# Mutating a nanobody against Spiroplasma RNA polymerase subunit delta

The target is the delta subunit of DNA-directed RNA polymerase from Spiroplasma, or possibly one domain of it.

Target sequence: MQNETLIEIAYSFLCKKEKSSFNEIWTHVKKQCNISKENEEKFAGELYTGMILNANFFLKNDKFWYKRSEVSLEEIKEQLTRVEIPSNKEDE

The binder is a 126-residue nanobody (VHH), numbered sequentially along its chain rather than by an antibody scheme.

Starting nanobody: QVQLQESGGGLVQAGGSLRLSCAASERIDSLFGVGWFRQGPGKEREFAAAINVLLDTTYYADSVKGRFTISRDNDKNTVYLQMNSLKPDDTAVYYCAAIPRGRGYSTRDAKDYDYWGQGTQVTVSS

Structure prediction before any mutation:
Amino acid sequence: MQNETLIEIAYSFLCKKEKSSFNEIWTHVKKQCNISKENEEKFAGELYTGMILNANFFLKNDKFWYKRSEVSLEEIKEQLTRVEIPSNKEDE
Amino acid sequence: QVQLQESGGGLVQAGGSLRLSCAASERIDSLFGVGWFRQGPGKEREFAAAINVLLDTTYYADSVKGRFTISRDNDKNTVYLQMNSLKPDDTAVYYCAAIPRGRGYSTRDAKDYDYWGQGTQVTVSS
Repeated sequence: MQNETLIEIAYSFLCKKEKSSFNEIWTHVKKQCNISKENEEKFAGELYTGMILNANFFLKNDKFWYKRSEVSLEEIKEQLTRVEIPSNKEDE
Repeated sequence: QVQLQESGGGLVQAGGSLRLSCAASERIDSLFGVGWFRQGPGKEREFAAAINVLLDTTYYADSVKGRFTISRDNDKNTVYLQMNSLKPDDTAVYYCAAIPRGRGYSTRDAKDYDYWGQGTQVTVSS
């Protein structure tokens, strides 16, 4: 099954919105691709990882996904500086 | 590296209930999934129940469906298995296991789990 097809459908869906949760995107992708319950875990995991790695998607601290083009450098800097992790690092 | 510690096992009469706990060294919401597997005397290890954390869905083996409930408490980094209407056939060592995020997996397949607890004994007397 092609990750690129899932990513393209996810991005097209996100483009119609200001923001979206992963589960909302996944529900749409699962329906559009007729993904069976047997395979849902595999493809959802692959989609999530693909979205993390894809330059068009950005996950903000509010747990919503945004189009990367709509996230300013200042917002990215603010998100990174608001993370208080006691030297556990490597969250991105 | 995820460390898992099971607790809550013991001896119980048929028809009784137990709640197993699985304490994780990492936040549950950072995992792909957490599952419970069991191995009875002279039997192969088998799937019992799982939470897919990414999808927020649960899965159960047919042999326990309706009697067992898996749940989690993210604040305590703990996953629970509530076992009701226990039968002698439920006698087994119960293992908690975890799948880290990173790739697509099946929470129902033991081979997809990277981290395993030491197990807790559940014995159901007739």

The site is helical and combines aromatic residues (F22, W26, Y48), charged residues (K37, E38, E40, E41, K42, E46) and small or polar ones (N23, A44, G45, T49). All structures and binding effects here come from computation, not measurement.

In the starting model, the nanobody's CDR2 lays L54 and L55 against the target's aromatic residues and A44. Binder N52 and T107 hydrogen-bond to target E41, and binder R108 forms a salt bridge with it. Binder Y59 hydrogen-bonds to target E40, and the backbone of binder G102 to target T49.

Each design is made from, and compared with, the best one so far, called the reference. Mutations are always in the nanobody.

## Design 1: Y59F, R101L, G104V

Together, Y59F, R101L and G104V are predicted to bind far worse than the start. The variant has no reliable placement on the target, so only the old contacts can guide us. Y59F in CDR2 removes the hydroxyl that bonds to target E40. In CDR3, R101 only grazes target Y48, while G104 lies near target K42, G45 and E46, where a branched valine might not fit. The three effects cannot be separated.

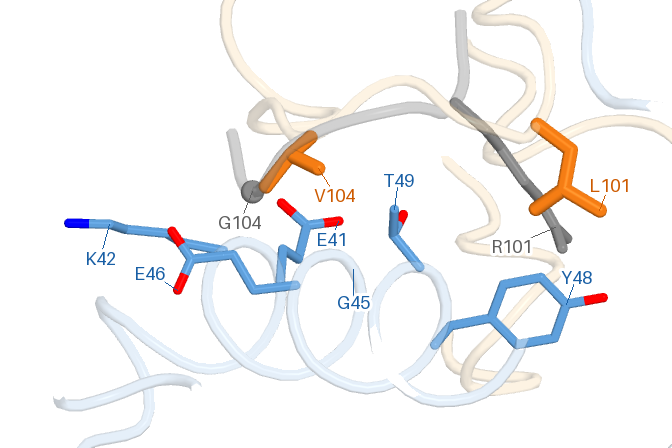
G104V and R101L near target K42, G45, E46 and Y48, with old side chains in gray, new ones in orange and target residues in blue. These views use one predicted model apiece and draw its polar contacts as dashes; the text follows the consensus of the predictions, so the two can differ.

## Design 2: L54R, Y59G, G102S

The combination of L54R, Y59G and G102S is computed to be strongly unfavorable, and no dependable complex emerges. L54R puts a charge where leucine rests against target F22, A44 and Y48. Y59G removes both the bond to target E40 and the ring lying on E41, and G102S may constrain the backbone that bonds to T49. Any of these could contribute.

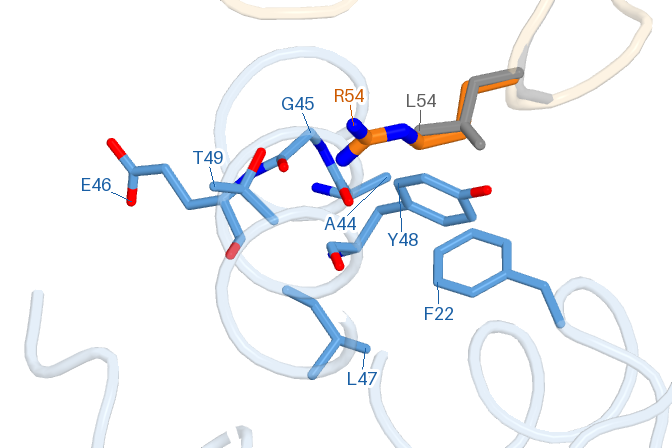
L54R laid onto the reference pose, with target F22, A44, Y48 and T49.

## Design 3: L54R, R101G, R103P

With L54R, R101G and R103P, the nanobody is predicted to bind worse. R54 still lies against target F22 and Y48 but loses leucine's contact with A44, suggesting that a long, charged chain fills this nonpolar patch less well. In CDR3, G101 gives up a light touch on target Y48, and P103 those on G45 and T49, so L54R need not be the sole cause.

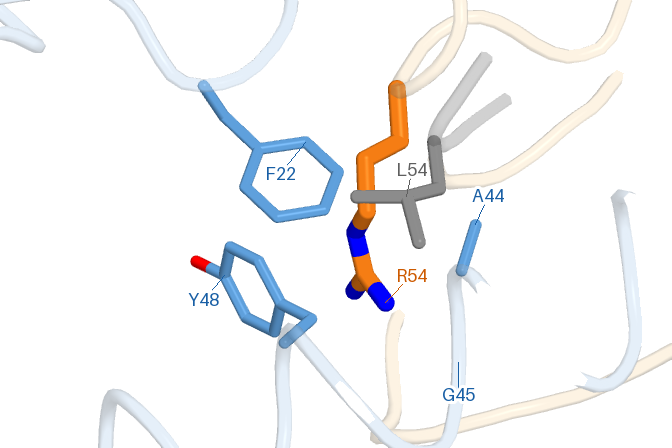
L54R beside target F22, A44, G45 and Y48.

## Design 4: S106G

S106G is predicted to be helpful. This CDR3 position only brushes target E41, both as serine and as glycine, but the neighboring binder Y105 now settles against target E46. Glycine allows backbone angles that serine disfavors, which may let the loop seat the tyrosine better. This design becomes the reference.

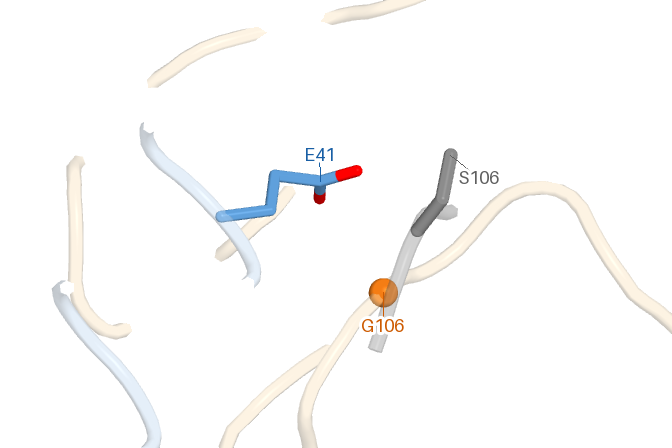
S106G next to target E41.

## Design 5: N52G, T107G

Pairing N52G with T107G is predicted to be very harmful. In the reference, N52 in CDR2 and T107 in CDR3 both touch and hydrogen-bond to target E41, with T107 adding a backbone bond. The variant cannot be placed with confidence, plausibly because two glycines leave that carboxylate short of partners.

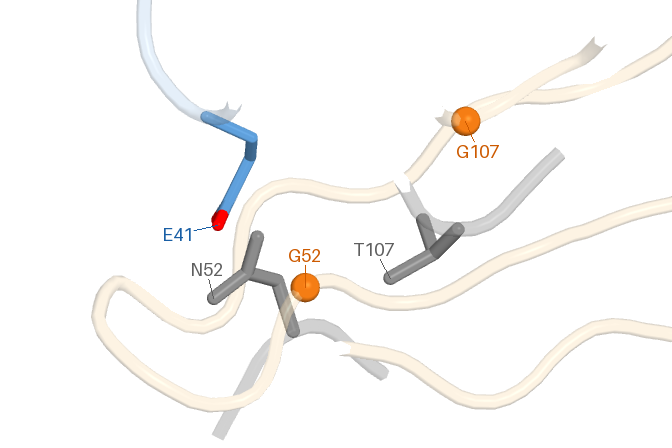
N52G and T107G around target E41.

## Design 6: L55K, G106H

L55K with G106H is computed to be highly unfavorable and yields no trustworthy binding mode. L55 nestles among target W26, E40, E41 and A44. Lysine might seem a match for the glutamates, but it replaces a compact hydrophobic group beside a tryptophan. G106H also puts a ring where glycine was just favored, so either mutation could be responsible.

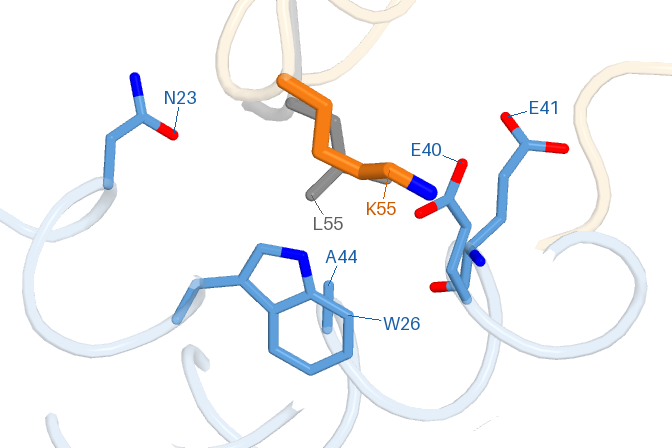
L55K superimposed on the reference pose, among target W26, E40, E41 and A44.

## Design 7: T57S, I99V

The design carrying T57S and I99V is predicted to bind better. Each mutation removes one methyl group. Position 57 in CDR2 loses its faint contact with target E40, and position 99 in CDR3 has no persistent target contact before or after. Elsewhere, F32 in the binder's CDR1 comes to rest on target E41. A subtle resettling of the loops is possible, though neither mutation can be credited alone. Both are kept in the new reference.

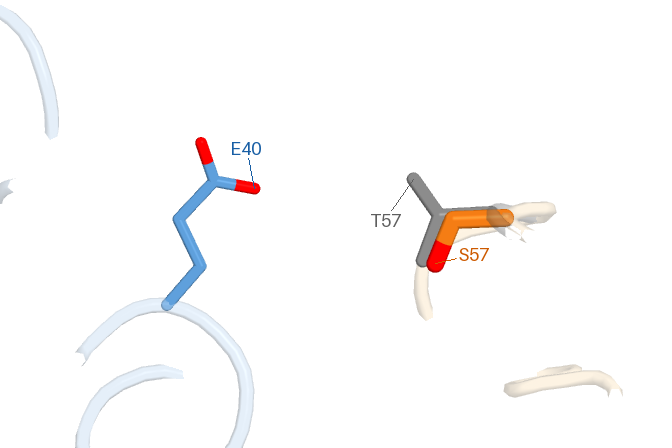
T57S near target E40.

## Design 8: R101V, G104T, D114E

R101V, G104T and D114E, all in CDR3, are jointly computed to be unfavorable. V101 keeps the contact that R101 now makes with target Y48, T104 loses glycine's slight touch on G45, and position 114 stays out of the interface. Binder Y105 gains contact with target K42, but the backbone bond from binder G102 to target T49 disappears. A branched residue at 104 may distort the loop, which would also fit design 1, although neither design isolates it.

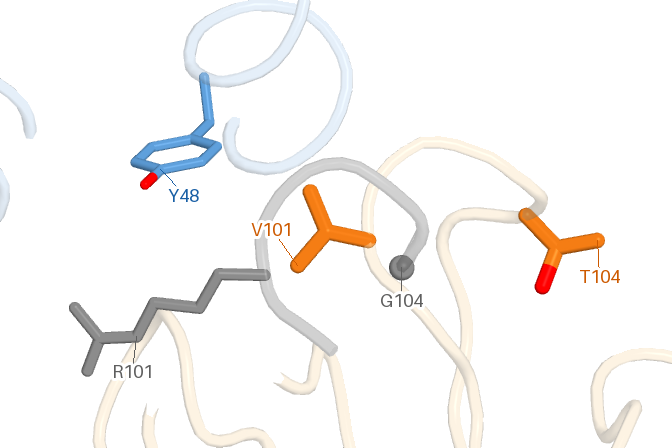
R101V and G104T, shown with target Y48.

## Design 9: R103K, Y105H, R108A

Combining R103K, Y105H and R108A in CDR3 is predicted to be severely harmful, leaving the binding position uncertain. R103 has only glancing contacts, with target T49, E90 and E92. Y105 does much more in the reference: it covers target G45 and E46, hydrogen-bonds to T49 and pairs backbone to backbone with K42. Histidine offers a smaller ring, and R108A removes the salt bridge to target E41. These two losses are the likelier causes.

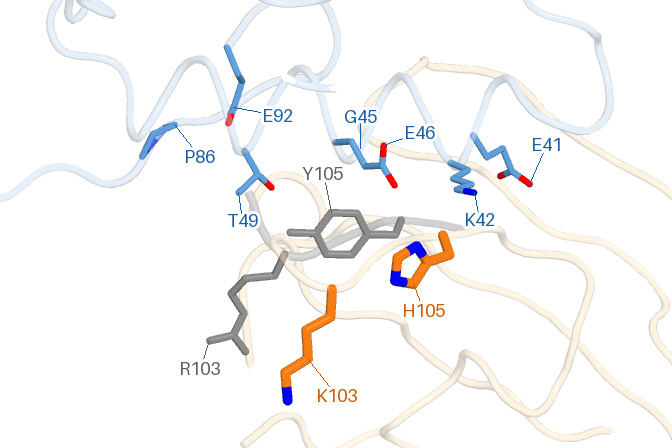
Y105H and R103K with target K42, G45, E46, T49 and E92.

## Design 10: Y59W, R103M, T107S

A nanobody with Y59W, R103M and T107S is predicted to bind much worse, and it has no well-defined place on the target. Y59 and T107 both lie against target E41. Tryptophan adds bulk there, while serine keeps threonine's hydroxyl but lacks the methyl that may help position it. R103M alters only marginal contacts. The blame cannot be divided from this design alone.

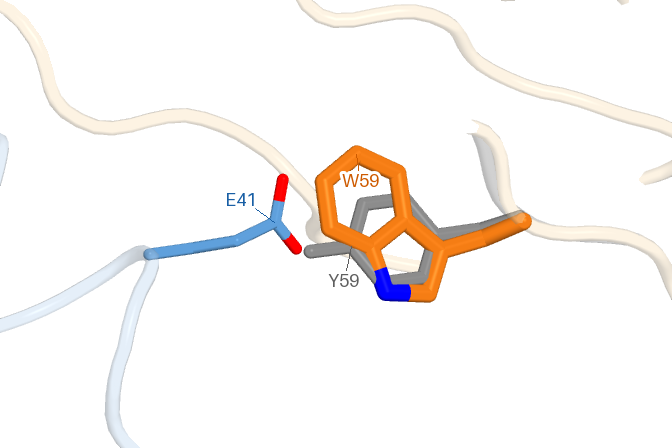
Y59W overlaid on the reference pose beside target E41.

## Design 11: V34M

V34M is predicted to be harmless, performing about the same as the reference. Neither valine nor methionine at this CDR1 position makes lasting contact with the target, which fits the neutral result. The mutation is not carried forward.

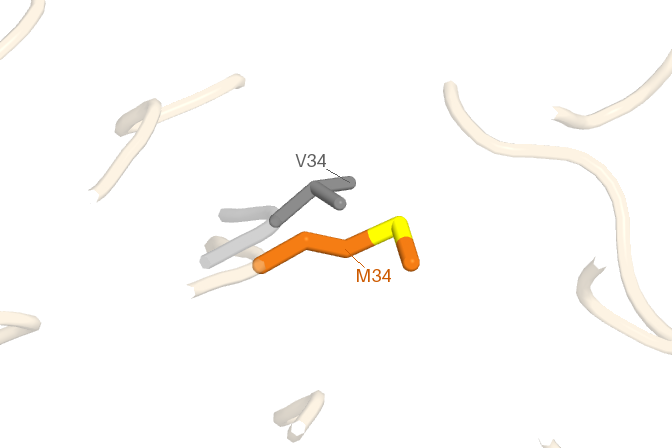
V34M, with no target residue close enough to be drawn.

## Design 12: D29S, R101L, Y113M

The set D29S, R101L and Y113M is computed to be favorable. L101 takes over arginine's contact with target Y48, offering an uncharged, nonpolar surface suited to an aromatic ring. Positions 29 in CDR1 and 113 in CDR3 stay clear of the target, yet binder R108 gains a hydrogen bond to the backbone of target E38. The contacts do not show which mutation brings this about.

All three enter the reference. Since R101L is tolerated here, the drop in design 1 more likely involves Y59F or G104V.

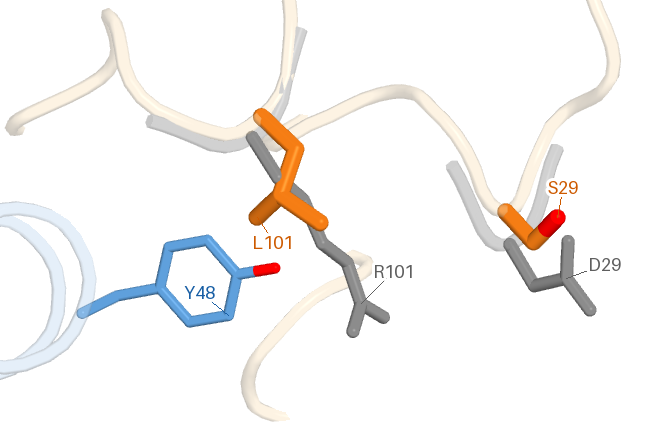
R101L and D29S, shown with target Y48.

## Design 13: G102N, Y105P

Introducing G102N and Y105P is predicted to make binding far worse. N102 preserves the backbone bond to target T49. P105, however, merely skims target K42, losing both the backbone bond to it and the contacts with G45 and E46. Proline has neither an amide hydrogen nor a broad aromatic face, so Y105P is the likelier cause, though G102N may add strain.

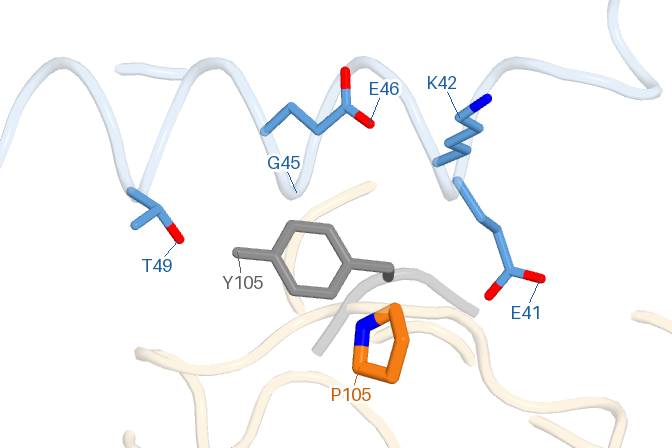
Y105P facing target K42, G45, E46 and T49.

## Design 14: Y59W

On its own, Y59W is computed to be strongly unfavorable, with no convincing docked arrangement. In this reference, Y59 hydrogen-bonds to target E40 and leans on E41. Tryptophan lacks the hydroxyl and has a wider ring, so it probably cannot reproduce that fit. This mutation could by itself account for design 10.

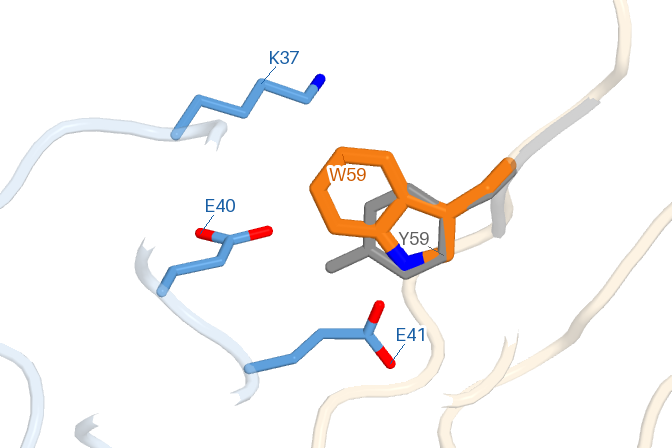
Y59W placed on the reference pose near target K37, E40 and E41.

## Design 15: N52H, L101M, G102W

N52H, L101M and G102W together are predicted to be very harmful, and the variant's position is unresolved. N52H swaps an amide bonded to target E41 for a bulkier ring. G102W puts the largest side chain where the backbone approaches target T49. Either seems more disruptive than L101M, which stays hydrophobic at the position facing target Y48, but none is tested alone.

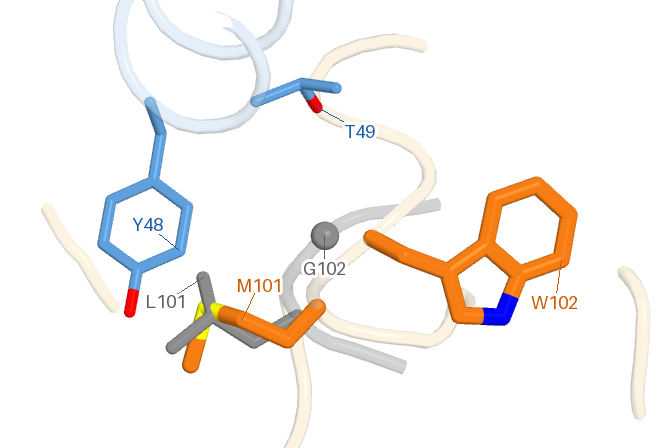
G102W and L101M laid onto the reference pose, with target Y48 and T49.

## Design 16: F32Y, L54I, R108L

With F32Y, L54I and R108L, predicted binding is far worse, and no reliable complex forms. F32Y adds a hydroxyl to a ring resting on target E41 and G45. L54I moves the branch point of the side chain against target F22, A44 and Y48. R108L removes both the salt bridge to target E41 and the bond to the E38 backbone. That is the clearest chemical loss, though the subtler changes may also matter.

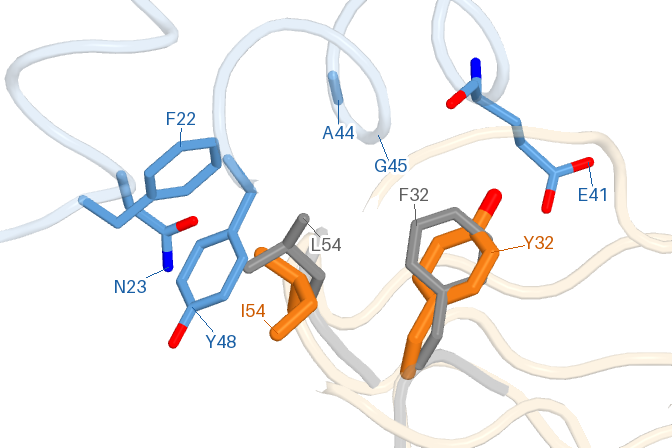
L54I and F32Y superimposed on the reference pose, with target F22, E41, A44, G45 and Y48.

## The final design

Design 12 is the best overall. It carries D29S, T57S, I99V, R101L, S106G and Y113M, is predicted to bind far better than the start, and has a confidently modelled interface.

Final nanobody: QVQLQESGGGLVQAGGSLRLSCAASERISSLFGVGWFRQGPGKEREFAAAINVLLDSTYYADSVKGRFTISRDNDKNTVYLQMNSLKPDDTAVYYCAAVPLGRGYGTRDAKDMDYWGQGTQVTVSS

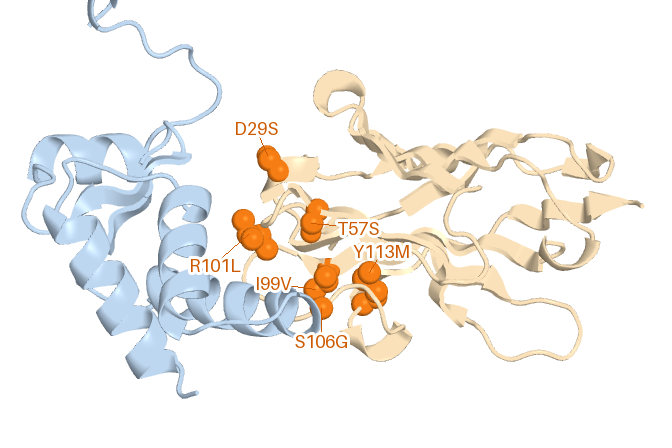
The whole final complex, with the target in pale blue, the binder in pale orange and the side chains that differ from the start as orange spheres.

## What this target wants from a binder

The predictions favor a binder that surrounds target E41. Binder N52 and T107 supply compact hydrogen-bonding groups, R108 supplies a positive charge and reaches the target's E38 backbone, and the rings of F32 and Y59 lie alongside. Tyrosine suits position 59, where it can also bond to target E40.

The target's aromatic residues appear to want aliphatic partners: binder L54 against F22, A44 and Y48, L55 against W26 and A44, and L101 against Y48. In CDR3, the favored arrangement has Y105 over target G45 and E46, with backbone bonds from binder Y105 to target K42 and from binder G102 to target T49. Glycine is favored over serine at binder position 106, and the best design retains it at 102 and 104.

The predictions argue most directly against tryptophan at binder position 59. On the weaker evidence of combined mutations, they also disfavor charges at 54 or 55, removal of the partners of target E41, proline or histidine at 105, and bulk at the CDR3 glycines. The predicted gains come from changes around the main contacts that leave those contacts in place.